# Side-chain replacements in a nanobody against a Trm112 family protein

A loop methionine, flanked by isoleucine and leucine, lay within a hydrophobic site bordered by acidic residues on the target, a Trm112 family protein from Candidatus Nitrosotenuis sp. Structures and outcomes were all computed, and nothing was measured in a laboratory.

Target sequence: MNKKMMDMLVCPIDKHFPLELIEIKSKQDIVMEGALFCVKCARFYPIIEEIPIMLPDELRDKKQDMDFLKNNKNTLPQKIIKDAKPWHL

Starting nanobody: QVQLVESGGGLVQAGGSLRLSCAASGFTRYAIVMGWYRQAPGKEREFVAAINLRSGSTYYADSVKGRFTISRDNAKNTVYLQMNSLKPEDTAVYYCAVYGVVLPDNPGDYAYWGQGTQVTVSS

Here is the predicted structure of the unmutated complex.
């Protein structure tokens, strides 16, 4: 994900702007792995292989999302790991 | 610019089959999910089926589960909806959709829609 996209990304559920960016792995302007967080509804959206996963809840892949949280539990903020929607650890 | 073209709709008798196709052009690498929605007259648009383009996972509405199958070609530019054991209540306009991050006209609108193809199931 190019960081310039942060100027255009809103929460797909409630349209909240701006989203919070959490970088796990980046190379200059490109976030390769990370998370987007909506402070209004407490939803997180993974960034996997440079792709922000901006999906409504019914199209989310729960196994992929739970694996993402498990693999990054030591680097992601507790508000995502423990309390985020649509699911958390 | 993303463009979606649906085909394969038509008139069929109950118990029959149709195969819908959705061809995507201008498709970005940010596309995550492709799927099908339908809208009958006087009703809201409802989810039918979707496929995750990265994982290959498939999703179905309960009303079509076991009768419809979503698939994609190896080139990942086309998705298909195989509709078997069709019922009159399956009569609707079927819309292809793609979900992904593109520069949309409307902020937060991460879905792009085709023009739709009519499916009519007679008794």
């Amino acid at each position: 994900m190019n960081k310039k996209m942060m100027d255009m990304l809103v929460c797909p559920i409630d349209k909240h702007f701006p989203l919070e960016l959490i970088e796990i792995k980046s190379k200059q302007d490109i976030v390769m792995e990370g998370a987007l967080f909506c402070v209004k509804c407490a939803r997180f959206y993974p960034i996997i292989e440079e792709i922000p996963i901006m999906l409504p809840d019914e199209l989310r892949d729960k196994k992929q999302d739970m694996d993402f949280l498990k693999n990054n539990k030591n680097t992601l903020p507790q508000k995502i790991i423990k309390d985020a929607k649509p699911w958390h650890l | 610019q993303v463009q979606l073209v649906e085909s394969g709709g038509g008139l069929v008798q109950a118990g029959g089959s149709l195969r819908l196709s959705c061809a995507a052009s201008g498709f970005t690498r940010y596309a995550i999910v492709m799927g099908w929605y339908r809208q009958a007259p006087g009703k809201e648009r409802e989810f039918v089926a979707a496929i995750n383009l990265r994982s290959g996972s498939t999703y179905y509405a309960d009303s079509v589960k076991g009768r419809f199958t979503i698939s994609r070609d190896n080139a990942k530019n086309t998705v298909y909806l195989q509709m078997n054991s069709l019922k009159p209540e399956d009569t609707a306009v079927y819309y292809c959709a793609v979900y992904g991050v593109v520069l949309p006209d409307n902020p937060g609108d991460y879905a792009y829609w085709g023009q739709g193809t009519q499916v009519t199931v007679s008794s």

Numbering is sequential along each chain. In the starting model, the binder's CDR1 lay against target I51, I53 and L55, CDR2 made polar contacts with E49 and D61, and CDR3 covered M5, M8, M54 and their neighbours. Each mutant was made from, and compared with, the best design so far, the incumbent.

## S55->T + S57->T + V102->A

These replacements produced tighter predicted binding. Both CDR2 threonines kept the serines' hydrogen bonds to target D61, and T55 added packing against D61 and Q64, plausibly through its extra methyl group. Binder Y59 gained a hydrogen bond to the target R60 backbone, while position 102 remained without steady contact. The three were carried forward, their separate contributions unknown.

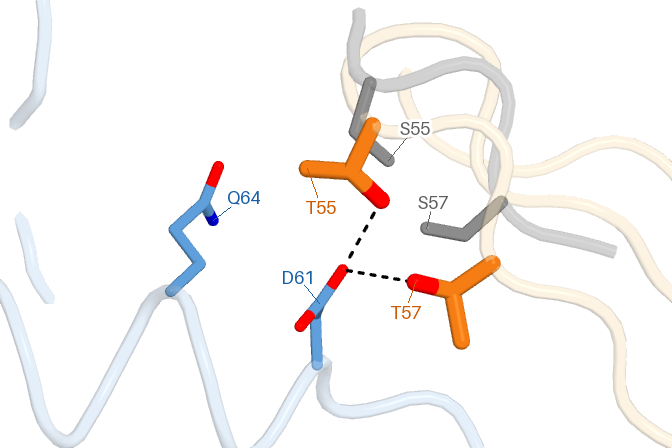
S55->T and S57->T near D61 and Q64, with old side chains gray, new ones orange and target residues blue. Throughout, dashed lines are the polar contacts of just the one model drawn; a bond that most other predictions lack is treated as absent in the text.

## V101->F + G108->Q + Y110->L

This mutant's predicted affinity decreased sharply. In CDR3, Y110 had packed against target L9, P12 and M54 and hydrogen-bonded to the V10 backbone; leucine reached only P12. Q108 lost the glycine's faint contacts. Although F101 met target M5, L9 and P52, where valine had by then lost steady contact, this apparently did not compensate.

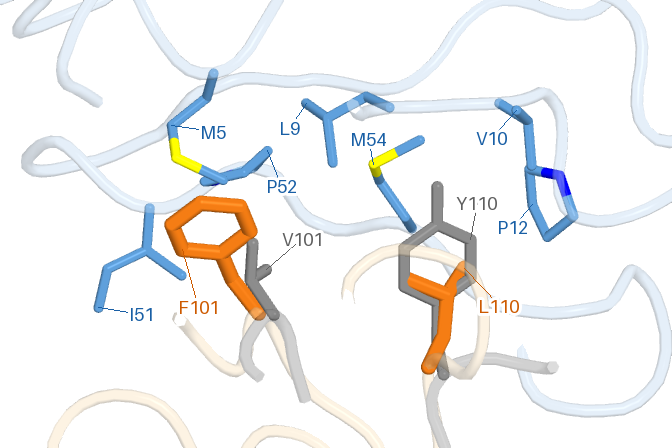
Y110->L and V101->F near target M5, L9, V10, P12, P52 and M54.

## V33->I + Y99->L + V101->N

Introducing these replacements lowered predicted binding. Binder Y99 had spread across target L55, P56 and L59, whereas leucine only grazed L55 and L59. I33 kept L55 but lost L59, and N101, like valine, made no lasting contact. Thinner coverage of this hydrophobic patch was a likely cause.

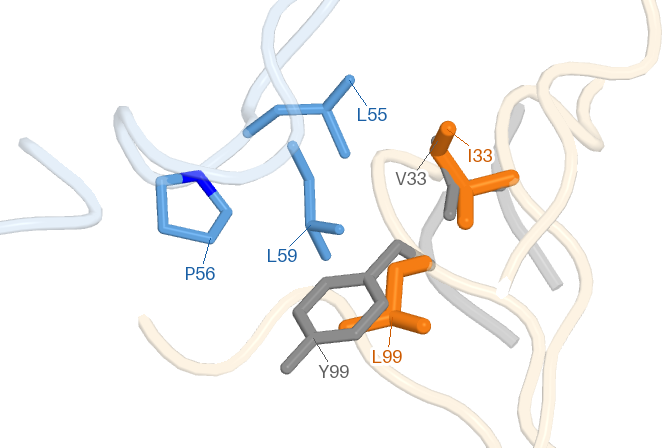
Y99->L and V33->I near target L55, P56 and L59.

## Y110->N

Asparagine here produced much looser predicted binding. It merely brushed target V10, C11, P12 and M54, giving up the tyrosine's packing and backbone hydrogen bond, and binder Y99 lost target L55. The tyrosine appeared to anchor CDR3 in this incumbent.

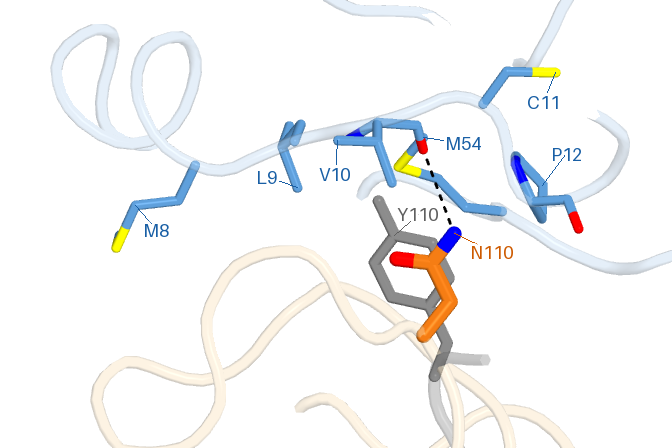
Y110->N near target L9, V10, C11, P12 and M54.

## Y30->I

The mutant's computed affinity decreased. The CDR1 tyrosine had rested on target I51, but the shorter, branched isoleucine found no steady partner. The salt bridge from binder R29 to target E50 also disappeared.

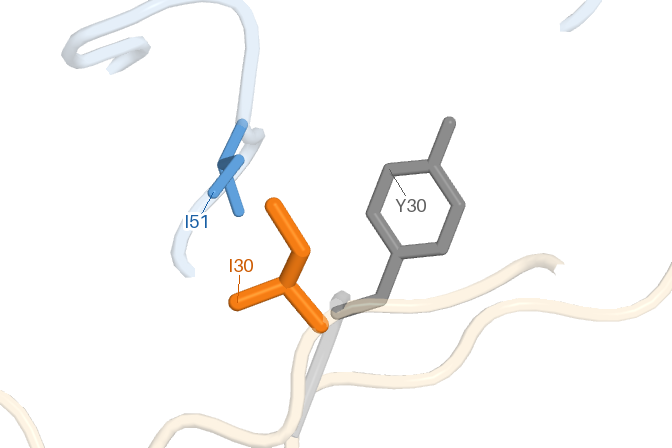
Y30->I near target I51.

## Y30->F

Introducing phenylalanine left predicted binding about intact, and the incumbent stayed. The ring still met target I51, and binder V101 gained contact with M54. The R29 salt bridge was again lost, suggesting that isoleucine had suffered mainly from lacking the ring, and that the hydroxyl was dispensable.

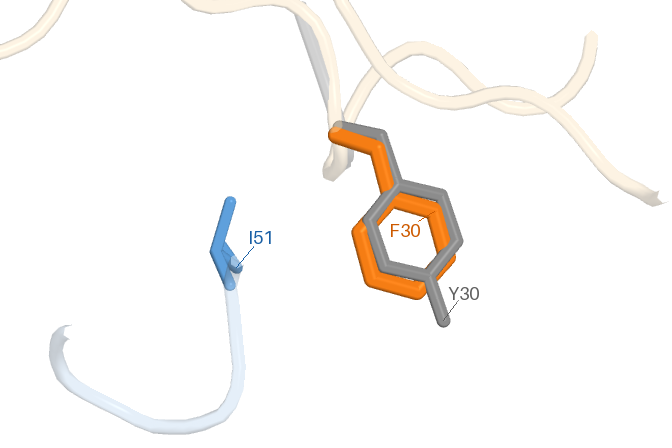
Y30->F near target I51.

## Y110->L

On its own, this replacement produced far looser predicted binding. Leucine retained target P12 and M54 but neither reached L9 nor hydrogen-bonded to V10. Hydrophobicity alone seemed insufficient here.

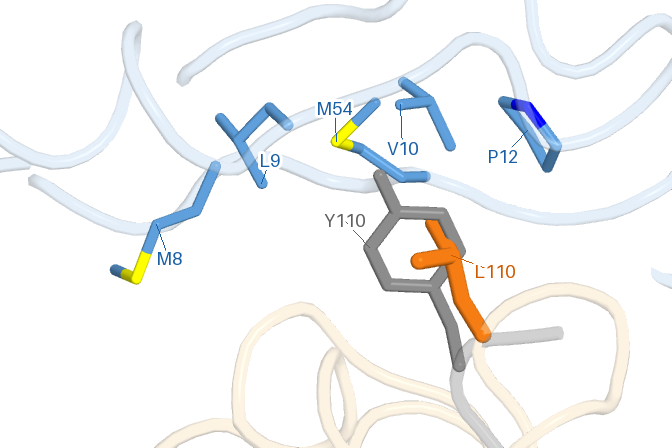
Y110->L near target L9, V10, P12 and M54.

## Y110->M

Modelled affinity fell steeply. Methionine likewise kept only target P12 and M54, and binder Y99 lost L55. A longer, flexible chain apparently could not supply what the ring and hydroxyl had provided.

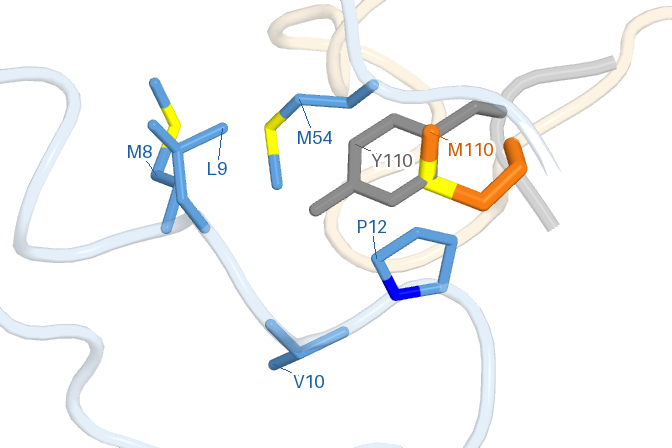
Y110->M near target L9, V10, P12 and M54.

## V33->L + P107->Q + Y110->I

Introducing this set greatly lowered predicted binding. Previously, binder V33 had contacted target L55 and L59, and P107 had skimmed V10 and K15. The mutant could not be placed reliably, so its contacts offered no explanation, although removing Y110 had already proved costly in this incumbent.

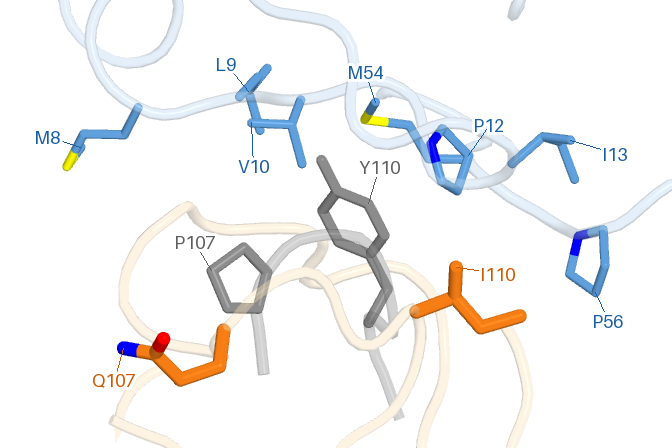
Y110->I and P107->Q near target V10, P12 and M54.

## R29->N + L103->W + Y110->V

This combination produced much weaker predicted binding. It replaced the binder residues that had paired with target E50, packed against M8 and bonded to V10. The modelled arrangement was again too uncertain for new contacts to be read or blame assigned.

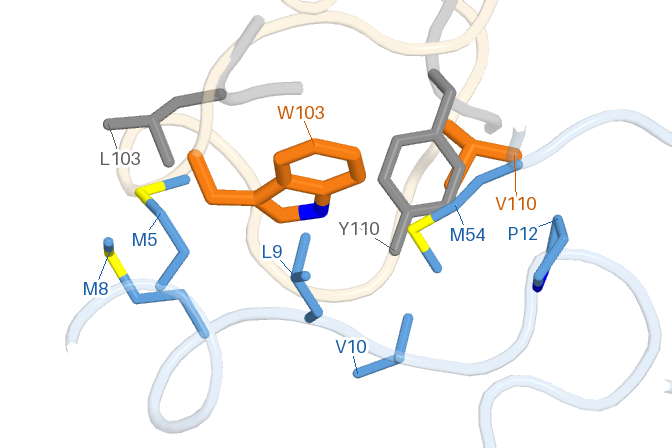
Y110->V and L103->W near target M8, V10, P12 and M54.

## I32->T + V101->P + P104->R

Predicted affinity increased, and the mutant became the incumbent. P101 packed against target M5 and P52, where valine had been idle. R104, replacing a proline without steady contact, hydrogen-bonded to the backbones of target D7 and M8 and lay against M8 and F17. Unlike proline, arginine has a backbone NH to donate, which may have helped. T32 kept only I53 of the isoleucine's partners, losing I51 and L55.

Elsewhere, binder Y30 regained target P52 and V33 lost L59. Binder A102 now packed against target V10 and bonded to it backbone to backbone, while Y110 gave up both L9 and its own V10 bond. CDR3 thus seemed to have changed its grip, though no single replacement could be credited.

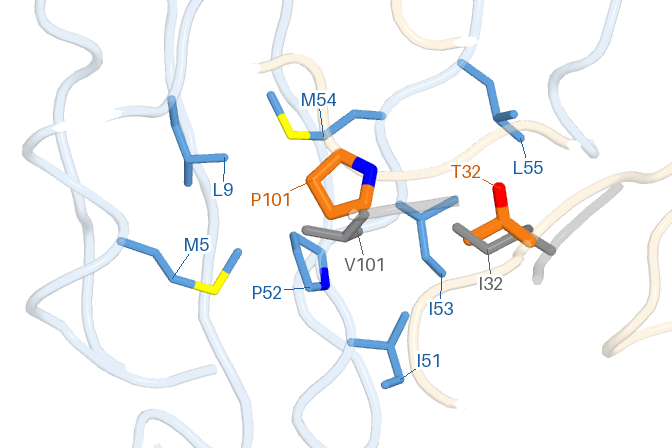
I32->T and V101->P near target M5, I51, P52, I53 and L55.

## P101->K

Introducing lysine lowered predicted binding severely. It kept target M5 but lost P52, while binder T32 and L103 lost I53 and M8, respectively; R104 added V10. A flexible, charged residue probably suited this nonpolar patch poorly and may have loosened a loop shape held by proline.

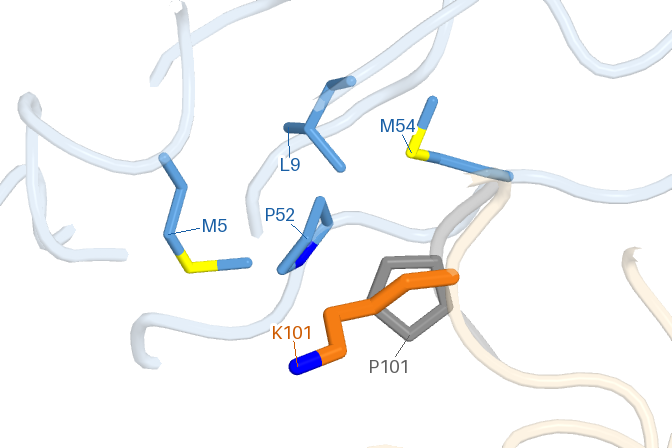
P101->K near target M5, L9, P52 and M54.

## R54->T + Y59->F + Y99->R

These replacements produced far looser predicted binding. T54 forfeited the arginine's salt bridge to target E49 and hydrogen bond to Q64. F59 packed against target L59 and R60 but lacked the hydroxyl that had bonded to their backbones. R99 lost L55, and binder P101 left M5 and P52. Any of these losses could have contributed.

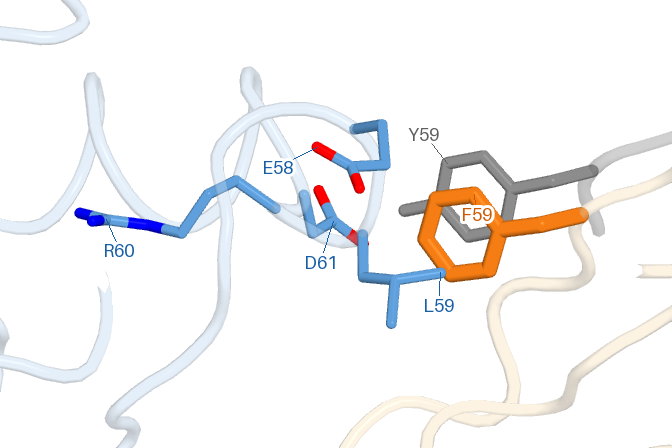
Y59->F near target E58, L59, R60 and D61.

## R29->S + Y30->S + G100->A

The mutant's predicted affinity dropped markedly. S29 lost the salt bridge to target E50, and S30 lost the ring's packing against M5, I51 and P52, consistent with an aromatic preference. A100 lacked the glycine's light touch on M54, and binder P101 lost M5. Their individual effects were not separable.

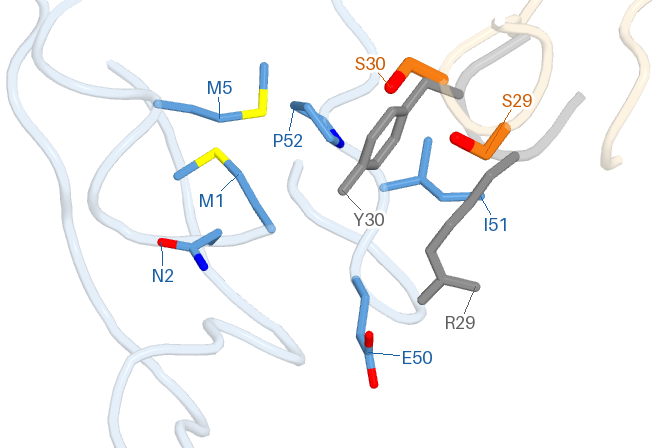
Y30->S and R29->S near target M5, E50, I51 and P52.

## Y110->N

Introducing asparagine into this incumbent raised predicted binding, and it was carried forward. The tyrosine had been packing only against target P12; N110 instead hydrogen-bonded to the M54 backbone, and binder D109 gained a salt bridge with target K15. The same replacement had been very costly earlier. With binder A102 now holding target V10, the tyrosine's anchoring role had probably lapsed, leaving room for a small polar residue.

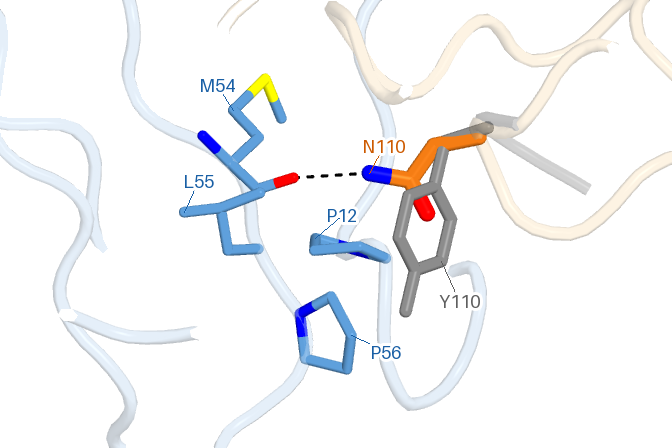
Y110->N near target P12, M54, L55 and P56.

## Y99->E

Glutamate produced much looser predicted binding. Of target L55, P56 and L59, it retained only L59. Binder T32, P101 and D109 also lost I53, M5 and K15, respectively. This patch seemed to need a broad ring, and a carboxylate would be costly to bury there.

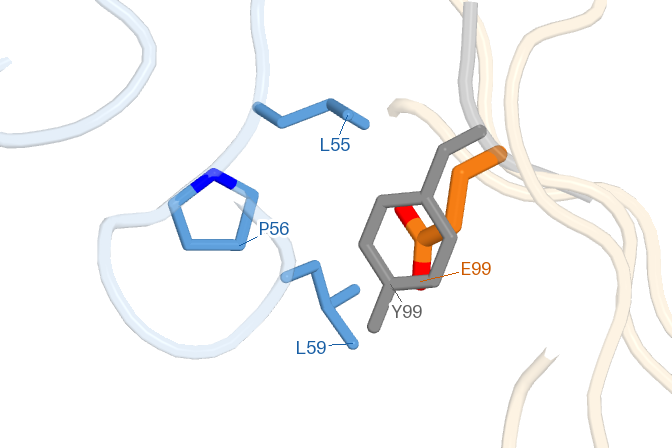
Y99->E near target L55, P56 and L59.

## T57->K + Y99->V + R104->N

Computed affinity decreased greatly. K57 touched target D61 without the threonine's hydrogen bond, despite its complementary charge, and V99 reached only L55. N104 preserved the bonds to the D7 and M8 backbones but lost packing against V10 and F17. Binder R54 also lost its bond to Q64. The result fitted the other replacements of Y99 without isolating that cause.

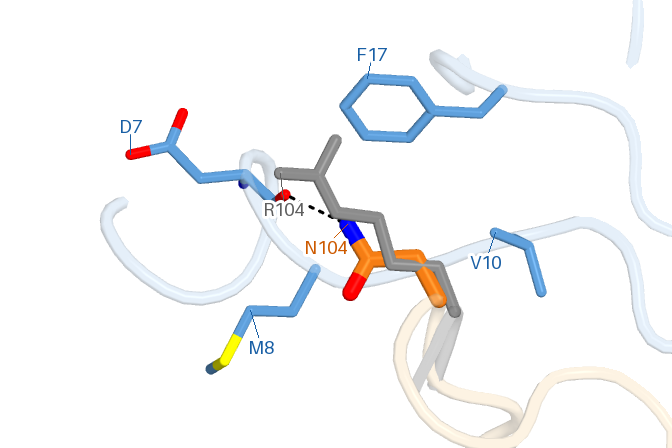
R104->N near target D7, M8, V10 and F17.

## Best design and preferences of the site

The best design combined I32->T + S55->T + S57->T + V101->P + V102->A + P104->R + Y110->N. Its predicted binding was far stronger than that of the start, and its interface was modelled with confidence.

Final nanobody: QVQLVESGGGLVQAGGSLRLSCAASGFTRYATVMGWYRQAPGKEREFVAAINLRTGTTYYADSVKGRFTISRDNAKNTVYLQMNSLKPEDTAVYYCAVYGPALRDNPGDNAYWGQGTQVTVSS

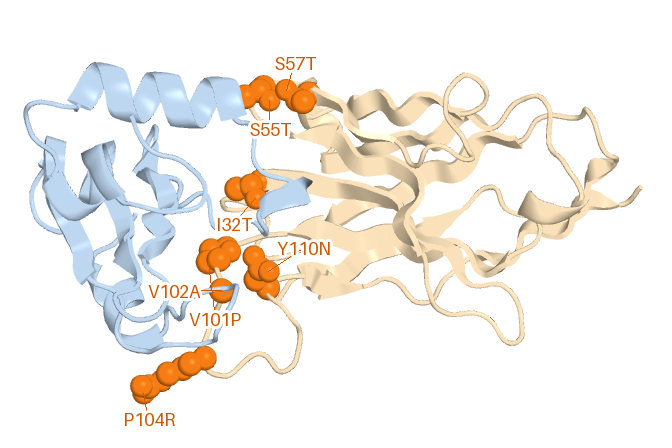
The whole final complex, with the target pale blue, the binder pale orange and side chains differing from the start as orange spheres.

The predictions favored aromatic cover of the target's hydrophobic patches: tyrosine at binder position 99 over L55, P56 and L59, and a ring at position 30 over I51, where phenylalanine also served when tested. In CDR3, they favored proline at 101 beside target M5, within a loop whose A102 and R104 bonded to the backbones of target V10, D7 and M8.

At the polar rim, the favored design used threonines at binder positions 55 and 57 against target D61, and the Y59 hydroxyl against the L59 and R60 backbones. Binder R29, R54 and D109 paired with target E50, E49 and K15, respectively, although none of these rim residues was tested alone.

Position 110 depended on context: the predictions favored tyrosine while it bonded to target V10, and asparagine once the loop backbone had taken over. They argued against charged residues at 99 and 101, smaller non-aromatic side chains at 30 and 99, and removing an anchor before another contact had replaced it.